Interviewer: The binder covers a patch of strands and neighbouring loops on an acyl-CoA thioesterase from Novosphingobium. It is a nanobody, and both chains are numbered sequentially, without an antibody scheme.

The target is MPTDLNPYGGVFGGWLMCQLALGASSFVARRTGLKAVVVGATDFAFPGVMQVGDELDVHAQLVRTGRTSMTVRTRGFGRARAGDDQVEVVNGTFTFVGLDENDRPKPLAERRKEA

The starting nanobody is EVQLQASGGGLVQAGGSLRLSCAASGRTDSLFYTAWFRQAPGKEREFVTAIFLFNGGTSYTDSVKGRFTISRDNAKNTVYLEMNSLKPEDTAVYYCATTDNIDIDWDSAASEYTYWGQGTQVTVSS

Predicted complex (target, then binder):
Amino acid sequence: MPTDLNPYGGVFGGWLMCQLALGASSFVARRTGLKAVVVGATDFAFPGVMQVGDELDVHAQLVRTGRTSMTVRTRGFGRARAGDDQVEVVNGTFTFVGLDENDRPKPLAERRKEA
Amino acid sequence: EVQLQASGGGLVQAGGSLRLSCAASGRTDSLFYTAWFRQAPGKEREFVTAIFLFNGGTSYTDSVKGRFTISRDNAKNTVYLEMNSLKPEDTAVYYCATTDNIDIDWDSAASEYTYWGQGTQVTVSS
Repeated sequence: MPTDLNPYGGVFGGWLMCQLALGASSFVARRTGLKAVVVGATDFAFPGVMQVGDELDVHAQLVRTGRTSMTVRTRGFGRARAGDDQVEVVNGTFTFVGLDENDRPKPLAERRKEA
Repeated sequence: EVQLQASGGGLVQAGGSLRLSCAASGRTDSLFYTAWFRQAPGKEREFVTAIFLFNGGTSYTDSVKGRFTISRDNAKNTVYLEMNSLKPEDTAVYYCATTDNIDIDWDSAASEYTYWGQGTQVTVSS
């Protein structure tokens, strides 16, 4: 459990970044069906403060698909216990590479499964 | 900008071994792949092997599988090609190449690679 304050006076920023990475990884897995590895993480910001006990919602959006890579923008929203308003507390960009069963870069598979 | 130096070529008898080196300098922190290509006289440059620098994954053309091994030493920014059981058909100038573009077809065409070393001659006599 994170116990250190981030520069915004709340949940530790490293934990927030990990939650974004997990959300982005799930997004990539659903769209590709492949194992993927994070090869880049850029453009992180912490625009709001999340308190311990707040709920975190992670949204992922496809930015770009290359031959073997997928770039995903993620945004994390915290909800204060006493209200239902969401505050964007973290955002960042991840680049993934799809891998085959031998951990070699592989062209991204079909974006959807066969019916 | 990246500079590559390929070395280690020479004359060897069939069945022998050589080890090639490809040393990178300059902006090496964003490179994704290093590959070896070879060009025999009068032929097009052909793919030999490549390595995904991030995790060490490798690919080999069929004619060298089991005989050649590509490896890396990230601390030295150097990629190696160990060539065993050499045949006269392996005679060529060997080039290493690298790129900072993750999305290339990393194990096929030379035109995909951004930075190239000078060649090193490998000659295998019968």

What does that patch offer?

Designer: The target's V37, V39, V97 and P105 form a nonpolar surface, met by the binder's F32, Y33, F52, F54, I102 and W106. Nearby, target R64 and the stretch from G66 to S69 offer positive charges and hydrogen bonds to CDR3. All structures and outcomes here are computed, not measured.

Interviewer: Take that design as the parent, the best so far. What does F52->Y + F54->Y + D103->E do?

Designer: F52 rests on target V97 and P105, and F54 on V37 and V39. Binder D103 forms a salt bridge with R64, lies against G66 and R67, and hydrogen-bonds to the backbone of R67, T68 and S69 and the latter two side chains. Predicted affinity is far lower, with no reliable pose. A longer acid may misfit that network, or hydroxyls may suit the nonpolar surface poorly.

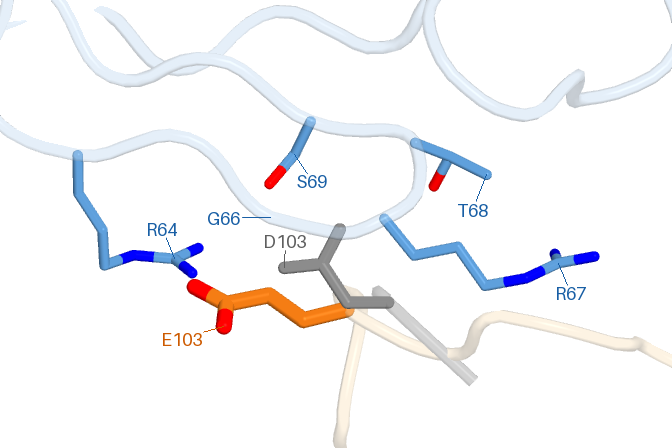
D103->E overlaid on the parent's pose near R64 and G66 to S69, with the old side chain gray, the new one orange and target residues blue. Dashes in these pictures mark polar contacts in a single prediction; only those that persist from model to model count as bonds in the text.

Interviewer: And F52->A + F54->L + D105->H?

Designer: Besides the two rings, this replaces binder D105, which pairs with target R67. The variant is expected to be a much weaker binder and finds no settled position. Lost nonpolar bulk and lost charge could both contribute.

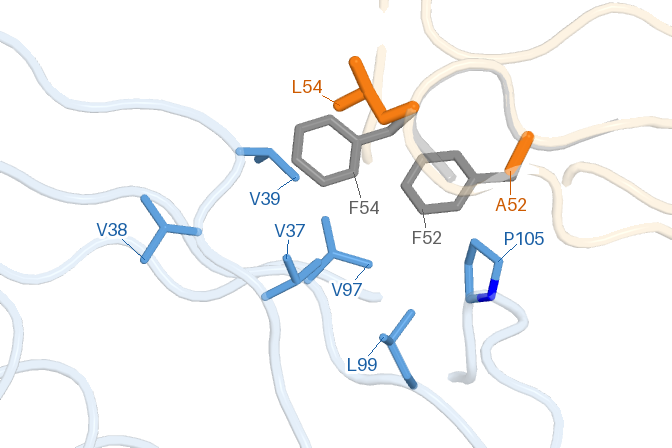
F54->L and F52->A overlaid on the parent's pose near target V37, V39, V97 and P105.

Interviewer: What about F32->I + Y33->L + F52->W?

Designer: F32 contacts target V39, while Y33 shares P105 with F52. The modelled interface deteriorates sharply, leaving no trustworthy pose. All three stay hydrophobic, so shape may matter as well.

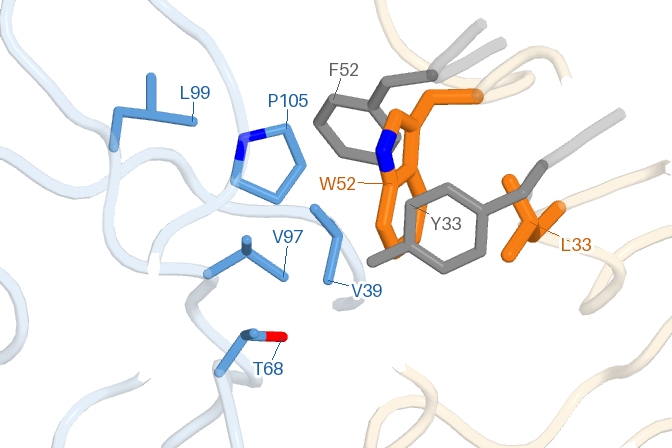
F52->W and Y33->L beside target V39, V97 and P105.

Interviewer: How does Y33->P + G57->L fare?

Designer: Y33 leans on P105, and G57 only grazes the target's D103 and R104. It is predicted to bind far worse, with its placement uncertain. Adding proline or removing glycine could each distort a loop.

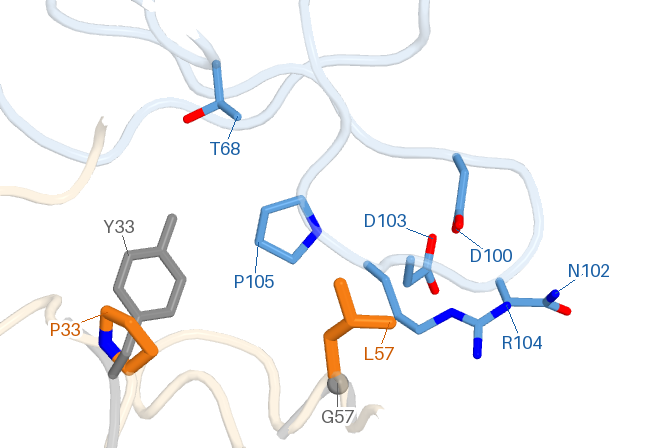
G57->L and Y33->P overlaid on the parent's pose near target D103, R104 and P105.

Interviewer: What happens with N55->R + D103->Y?

Designer: N55 hydrogen-bonds to the backbone of the target's D103, while the binder's own D103 engages the R64 to S69 region. Predicted affinity is much lower, and no clear pose emerges. Both replacements are probably bulky for such close polar contacts.

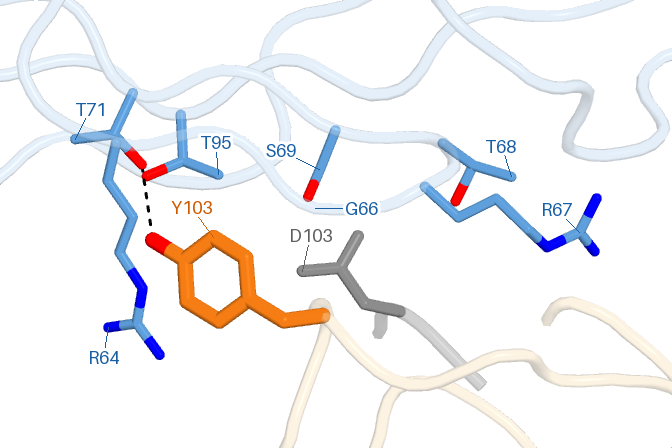
D103->Y beside target R64, R67, T68 and S69.

Interviewer: And F52->R + F54->Y + G57->N?

Designer: The phenylalanines cover the target's valines and P105, with G57 at the periphery. The modelled interface deteriorates badly and has no dependable arrangement. Placing a charge against nonpolar residues is one plausible cost.

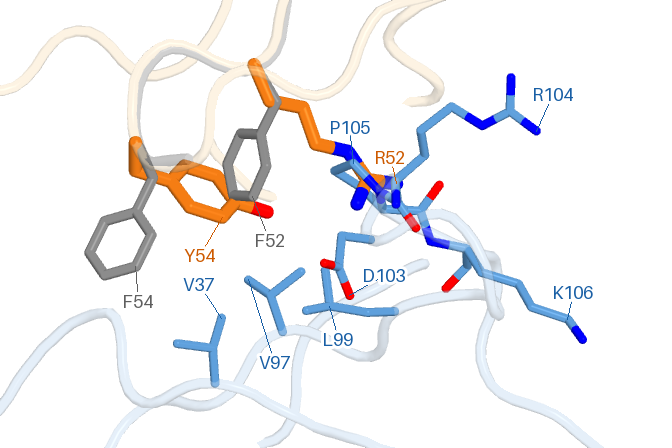
F52->R and F54->Y overlaid on the parent's pose near target V37, V97 and P105.

Interviewer: What comes of T58->S + D103->G?

Designer: T58 just brushes target R104, whereas binder D103 is closely held. This is expected to be a far weaker binder, without a convincing pose. Serine is a mild change, so I suspect the missing carboxylate.

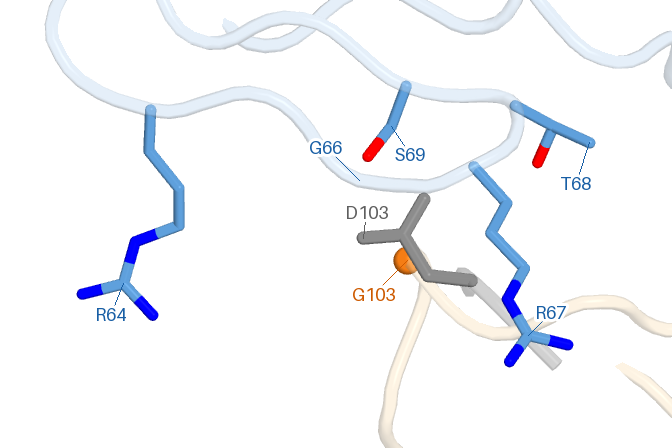
D103->G beside target R64 and G66 to S69.

Interviewer: How about D103->Q + W106->V?

Designer: Along with the aspartate, this replaces W106, which lies against target R104 and P105 and hydrogen-bonds to the P105 backbone. It is predicted to bind much worse and cannot be placed reliably. Glutamine lacks the charge, and valine lacks the ring and its hydrogen-bond donor; either could matter.

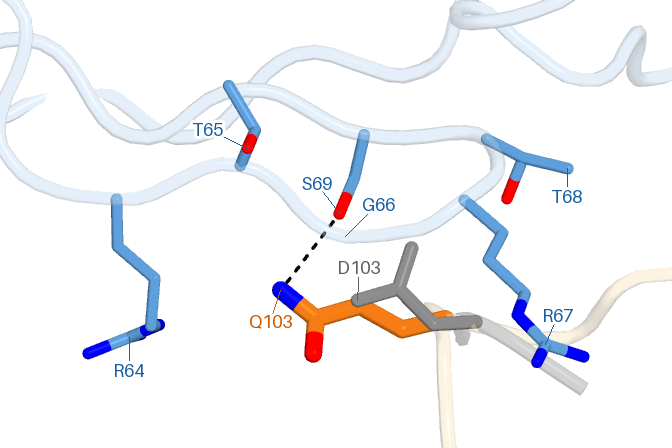
D103->Q beside target R64 and G66 to S69.

Interviewer: What does F54->V + T58->A + D100->N do?

Designer: F54 covers target V37 and V39, T58 skims R104, and D100 has no persistent contact. The modelled interface improves, and this becomes the parent. V54 keeps both valine contacts, A58 and N100 engage no more than their predecessors, and F52 now also reaches V37. A smaller neighbour may let F52 settle in, though no substitution is tested alone.

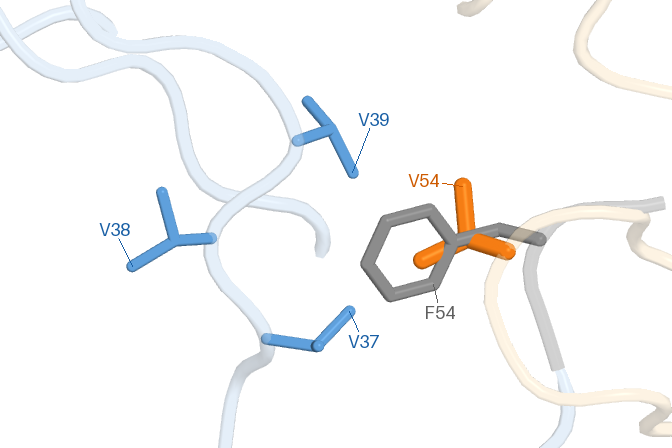
F54->V beside target V37, V38 and V39.

Interviewer: From that parent, what about Y33->N + D103->E + D105->E?

Designer: Y33 touches target P105, binder D103 bonds to R67 through S69, and D105 pairs with R67. Predicted affinity is far lower, with no credible pose. Both charges survive, so acid length or the lost ring may be responsible.

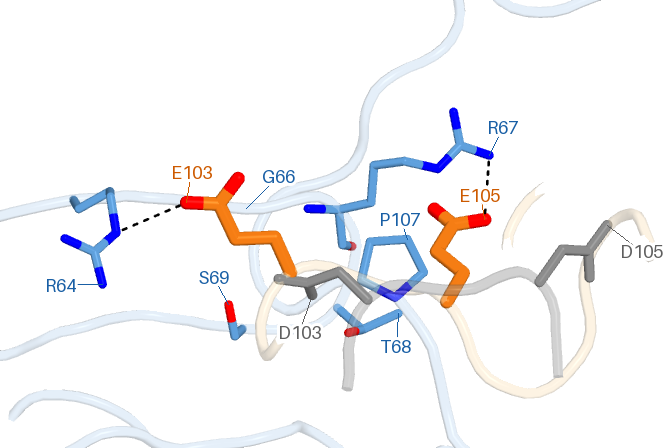
D103->E and D105->E beside target R64, R67, T68 and S69.

Interviewer: And F52->Y + I104->R?

Designer: F52 now spans target V37, V97 and P105, and I104 lightly touches R67. The variant is predicted to bind far worse. Binder R104 makes a backbone hydrogen bond to R67, but Y52 retains only P105, and V54 loses both valines. The hydroxyl may unsettle the nonpolar packing, or the arginines may repel.

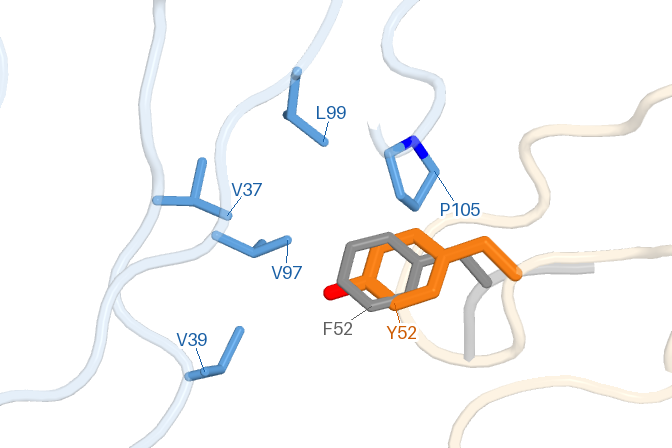
F52->Y beside target V37, V39, V97 and P105.

Interviewer: What follows from F52->W + I102->L + D105->E?

Designer: Besides F52 and D105, this changes I102, which contacts target V97 and bonds through its backbone to T68. It is expected to be a weaker binder. W52 trades V37 for V39, L102 touches S69 and V97 without the T68 bond, and E105 loses the salt bridge. V54 loses its valines and W106 its hydrogen bond, perhaps displaced by the larger ring.

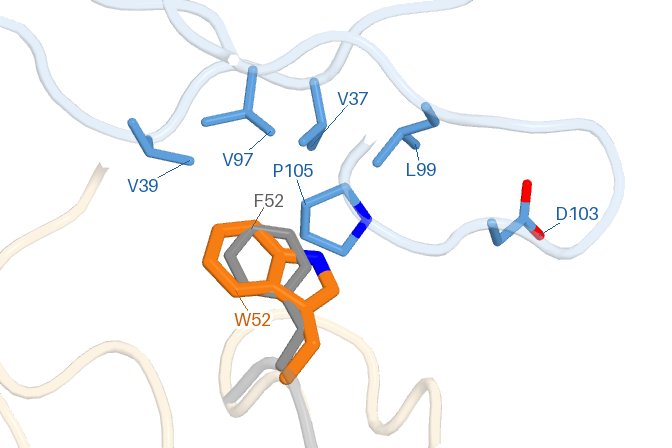
F52->W beside target V37, V39, V97 and P105.

Interviewer: And F52->W + G57->Y + D105->E?

Designer: F52 sits on the nonpolar patch, G57 skirts target D103 and R104, and D105 pairs with R67. The modelled interface deteriorates greatly. W52 adds target L99, and Y57 meets target N102, D103 and R104, hydrogen-bonding to that D103. However, V54's contact with V37, W106's hydrogen bond and the R67 salt bridge disappear. The added bulk seems to cost established contacts.

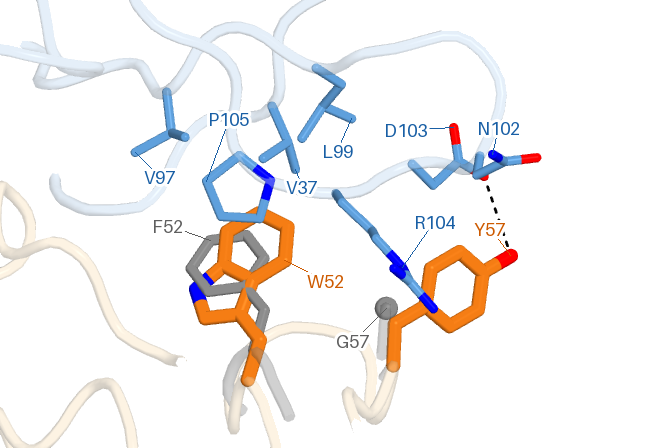
F52->W and G57->Y beside target V37, V97, L99 and N102 to P105.

Interviewer: How does I102->W + D103->Q fare?

Designer: These adjacent binder residues both hydrogen-bond to target T68, with I102 also against V97. Predicted affinity is much lower, and the pose is unresolved. Crowding or the neutralized acid could disrupt the fit to that loop.

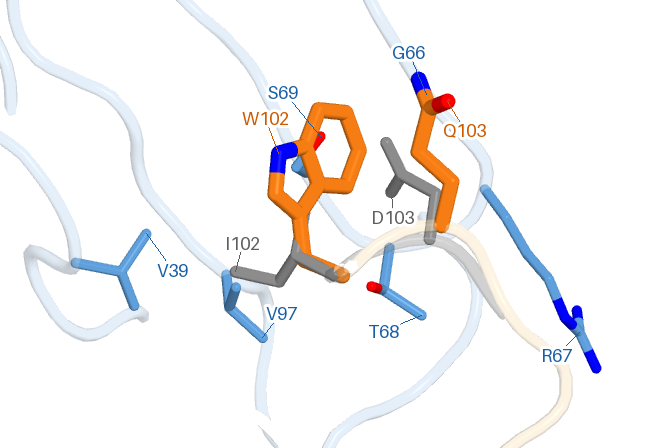
D103->Q and I102->W overlaid on the parent's pose near target R67, T68, S69 and V97.

Interviewer: What about F52->L + I104->L?

Designer: F52 bridges three nonpolar target residues, while I104 hardly reaches R67. This is expected to be a much weaker binder. L104 is equally marginal, but L52 keeps only P105, and W106's hydrogen bond goes. Leucine probably cannot span what the flat ring does.

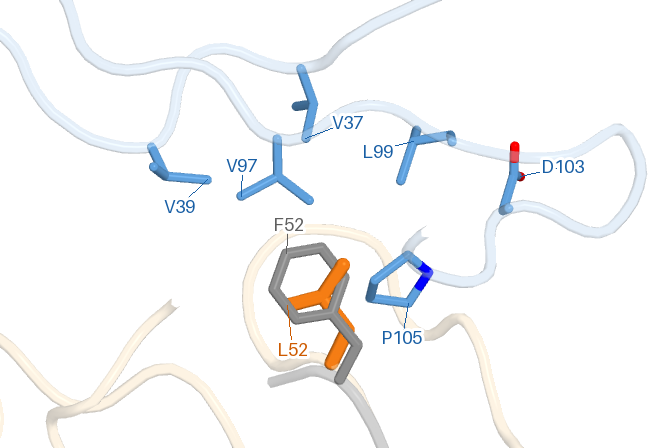
F52->L beside target V37, V97 and P105.

Interviewer: And Y33->F + D105->E?

Designer: Y33 rests on target P105, and D105 forms the R67 salt bridge. Predicted affinity is about the same, so the parent stays. F33 keeps P105, and E105 touches R67 without the bridge. Both hydroxyl and bridge appear dispensable, which points suspicion at the other substitutions in earlier variants carrying E105.

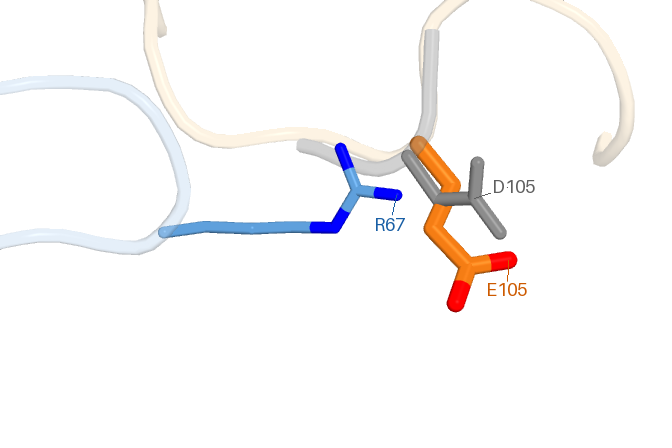
D105->E beside target R67.

Interviewer: What does I102->V + S108->N do?

Designer: I102 engages target T68 and V97, and S108 has no lasting contact. The variant is predicted to bind better and becomes the parent. V102 keeps the backbone bond to T68 but gives up V97, while N108 makes no regular contact. The contacts don't explain the gain, and neither substitution can be credited separately.

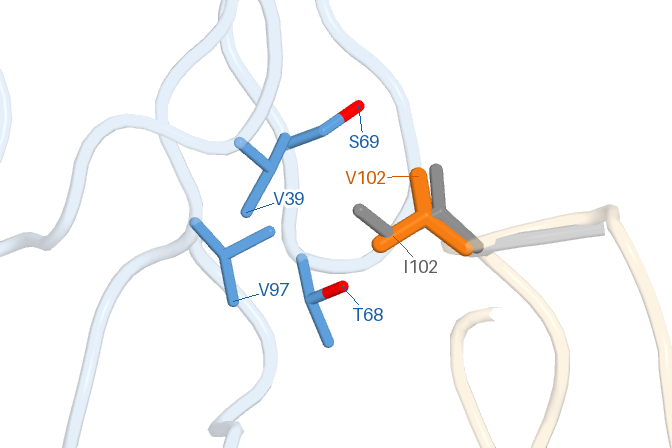
I102->V beside target T68, S69 and V97.

Interviewer: On that parent, what about F52->W + I104->L + D105->E?

Designer: F52 still covers target V37, V97 and P105, I104 grazes R67, and D105 pairs with it. The modelled interface deteriorates severely. W52 adds V39 and L99, and A58 gains a backbone bond to target R104. Yet L104 loses contact, E105 only brushes R67, and W106 no longer packs against R104 or P105. The larger ring may gain surface at CDR3's expense.

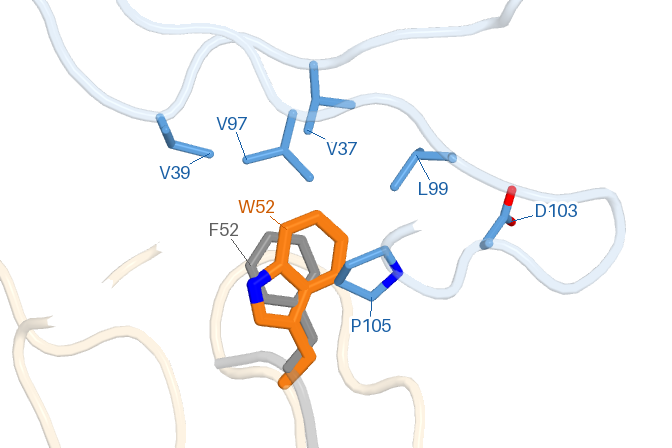
F52->W beside target V37, V39, V97, L99 and P105.

Interviewer: Which design comes out best overall?

Designer: The one carrying F54->V + T58->A + D100->N + I102->V + S108->N. Its predicted affinity is far higher than the starting design's, with moderate confidence in the modelled interface.

Its sequence is EVQLQASGGGLVQAGGSLRLSCAASGRTDSLFYTAWFRQAPGKEREFVTAIFLVNGGASYTDSVKGRFTISRDNAKNTVYLEMNSLKPEDTAVYYCATTNNVDIDWDNAASEYTYWGQGTQVTVSS

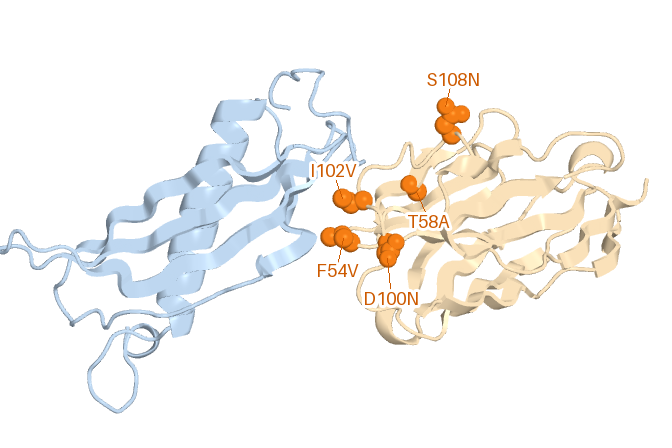
The final complex, with the target pale blue, the binder pale orange and side chains that differ from the start as orange spheres.

Interviewer: So what does this target want from a binder?

Designer: The predictions favor phenylalanine at binder position 52, across target V37, V97 and P105, and aspartate at 103, engaging R64 and the G66 to S69 loop. Every variant replacing either is predicted to bind worse, although each carries other substitutions too.

Around them, the favored design has compact valines at 54, against V37 and V39, and at 102, whose backbone bonds to T68. F32 covers V39, and tyrosine or phenylalanine at 33 meets P105. N55 and W106 bond to the target backbone, with W106 also covering R104 and P105. Position 105 accepts either acid beside R67.

The predictions argue against resizing or adding polarity at 52, lengthening or neutralizing 103, and adding bulk at 57 or 102. Extra contacts there do not appear to repay disturbing the neighbouring ones.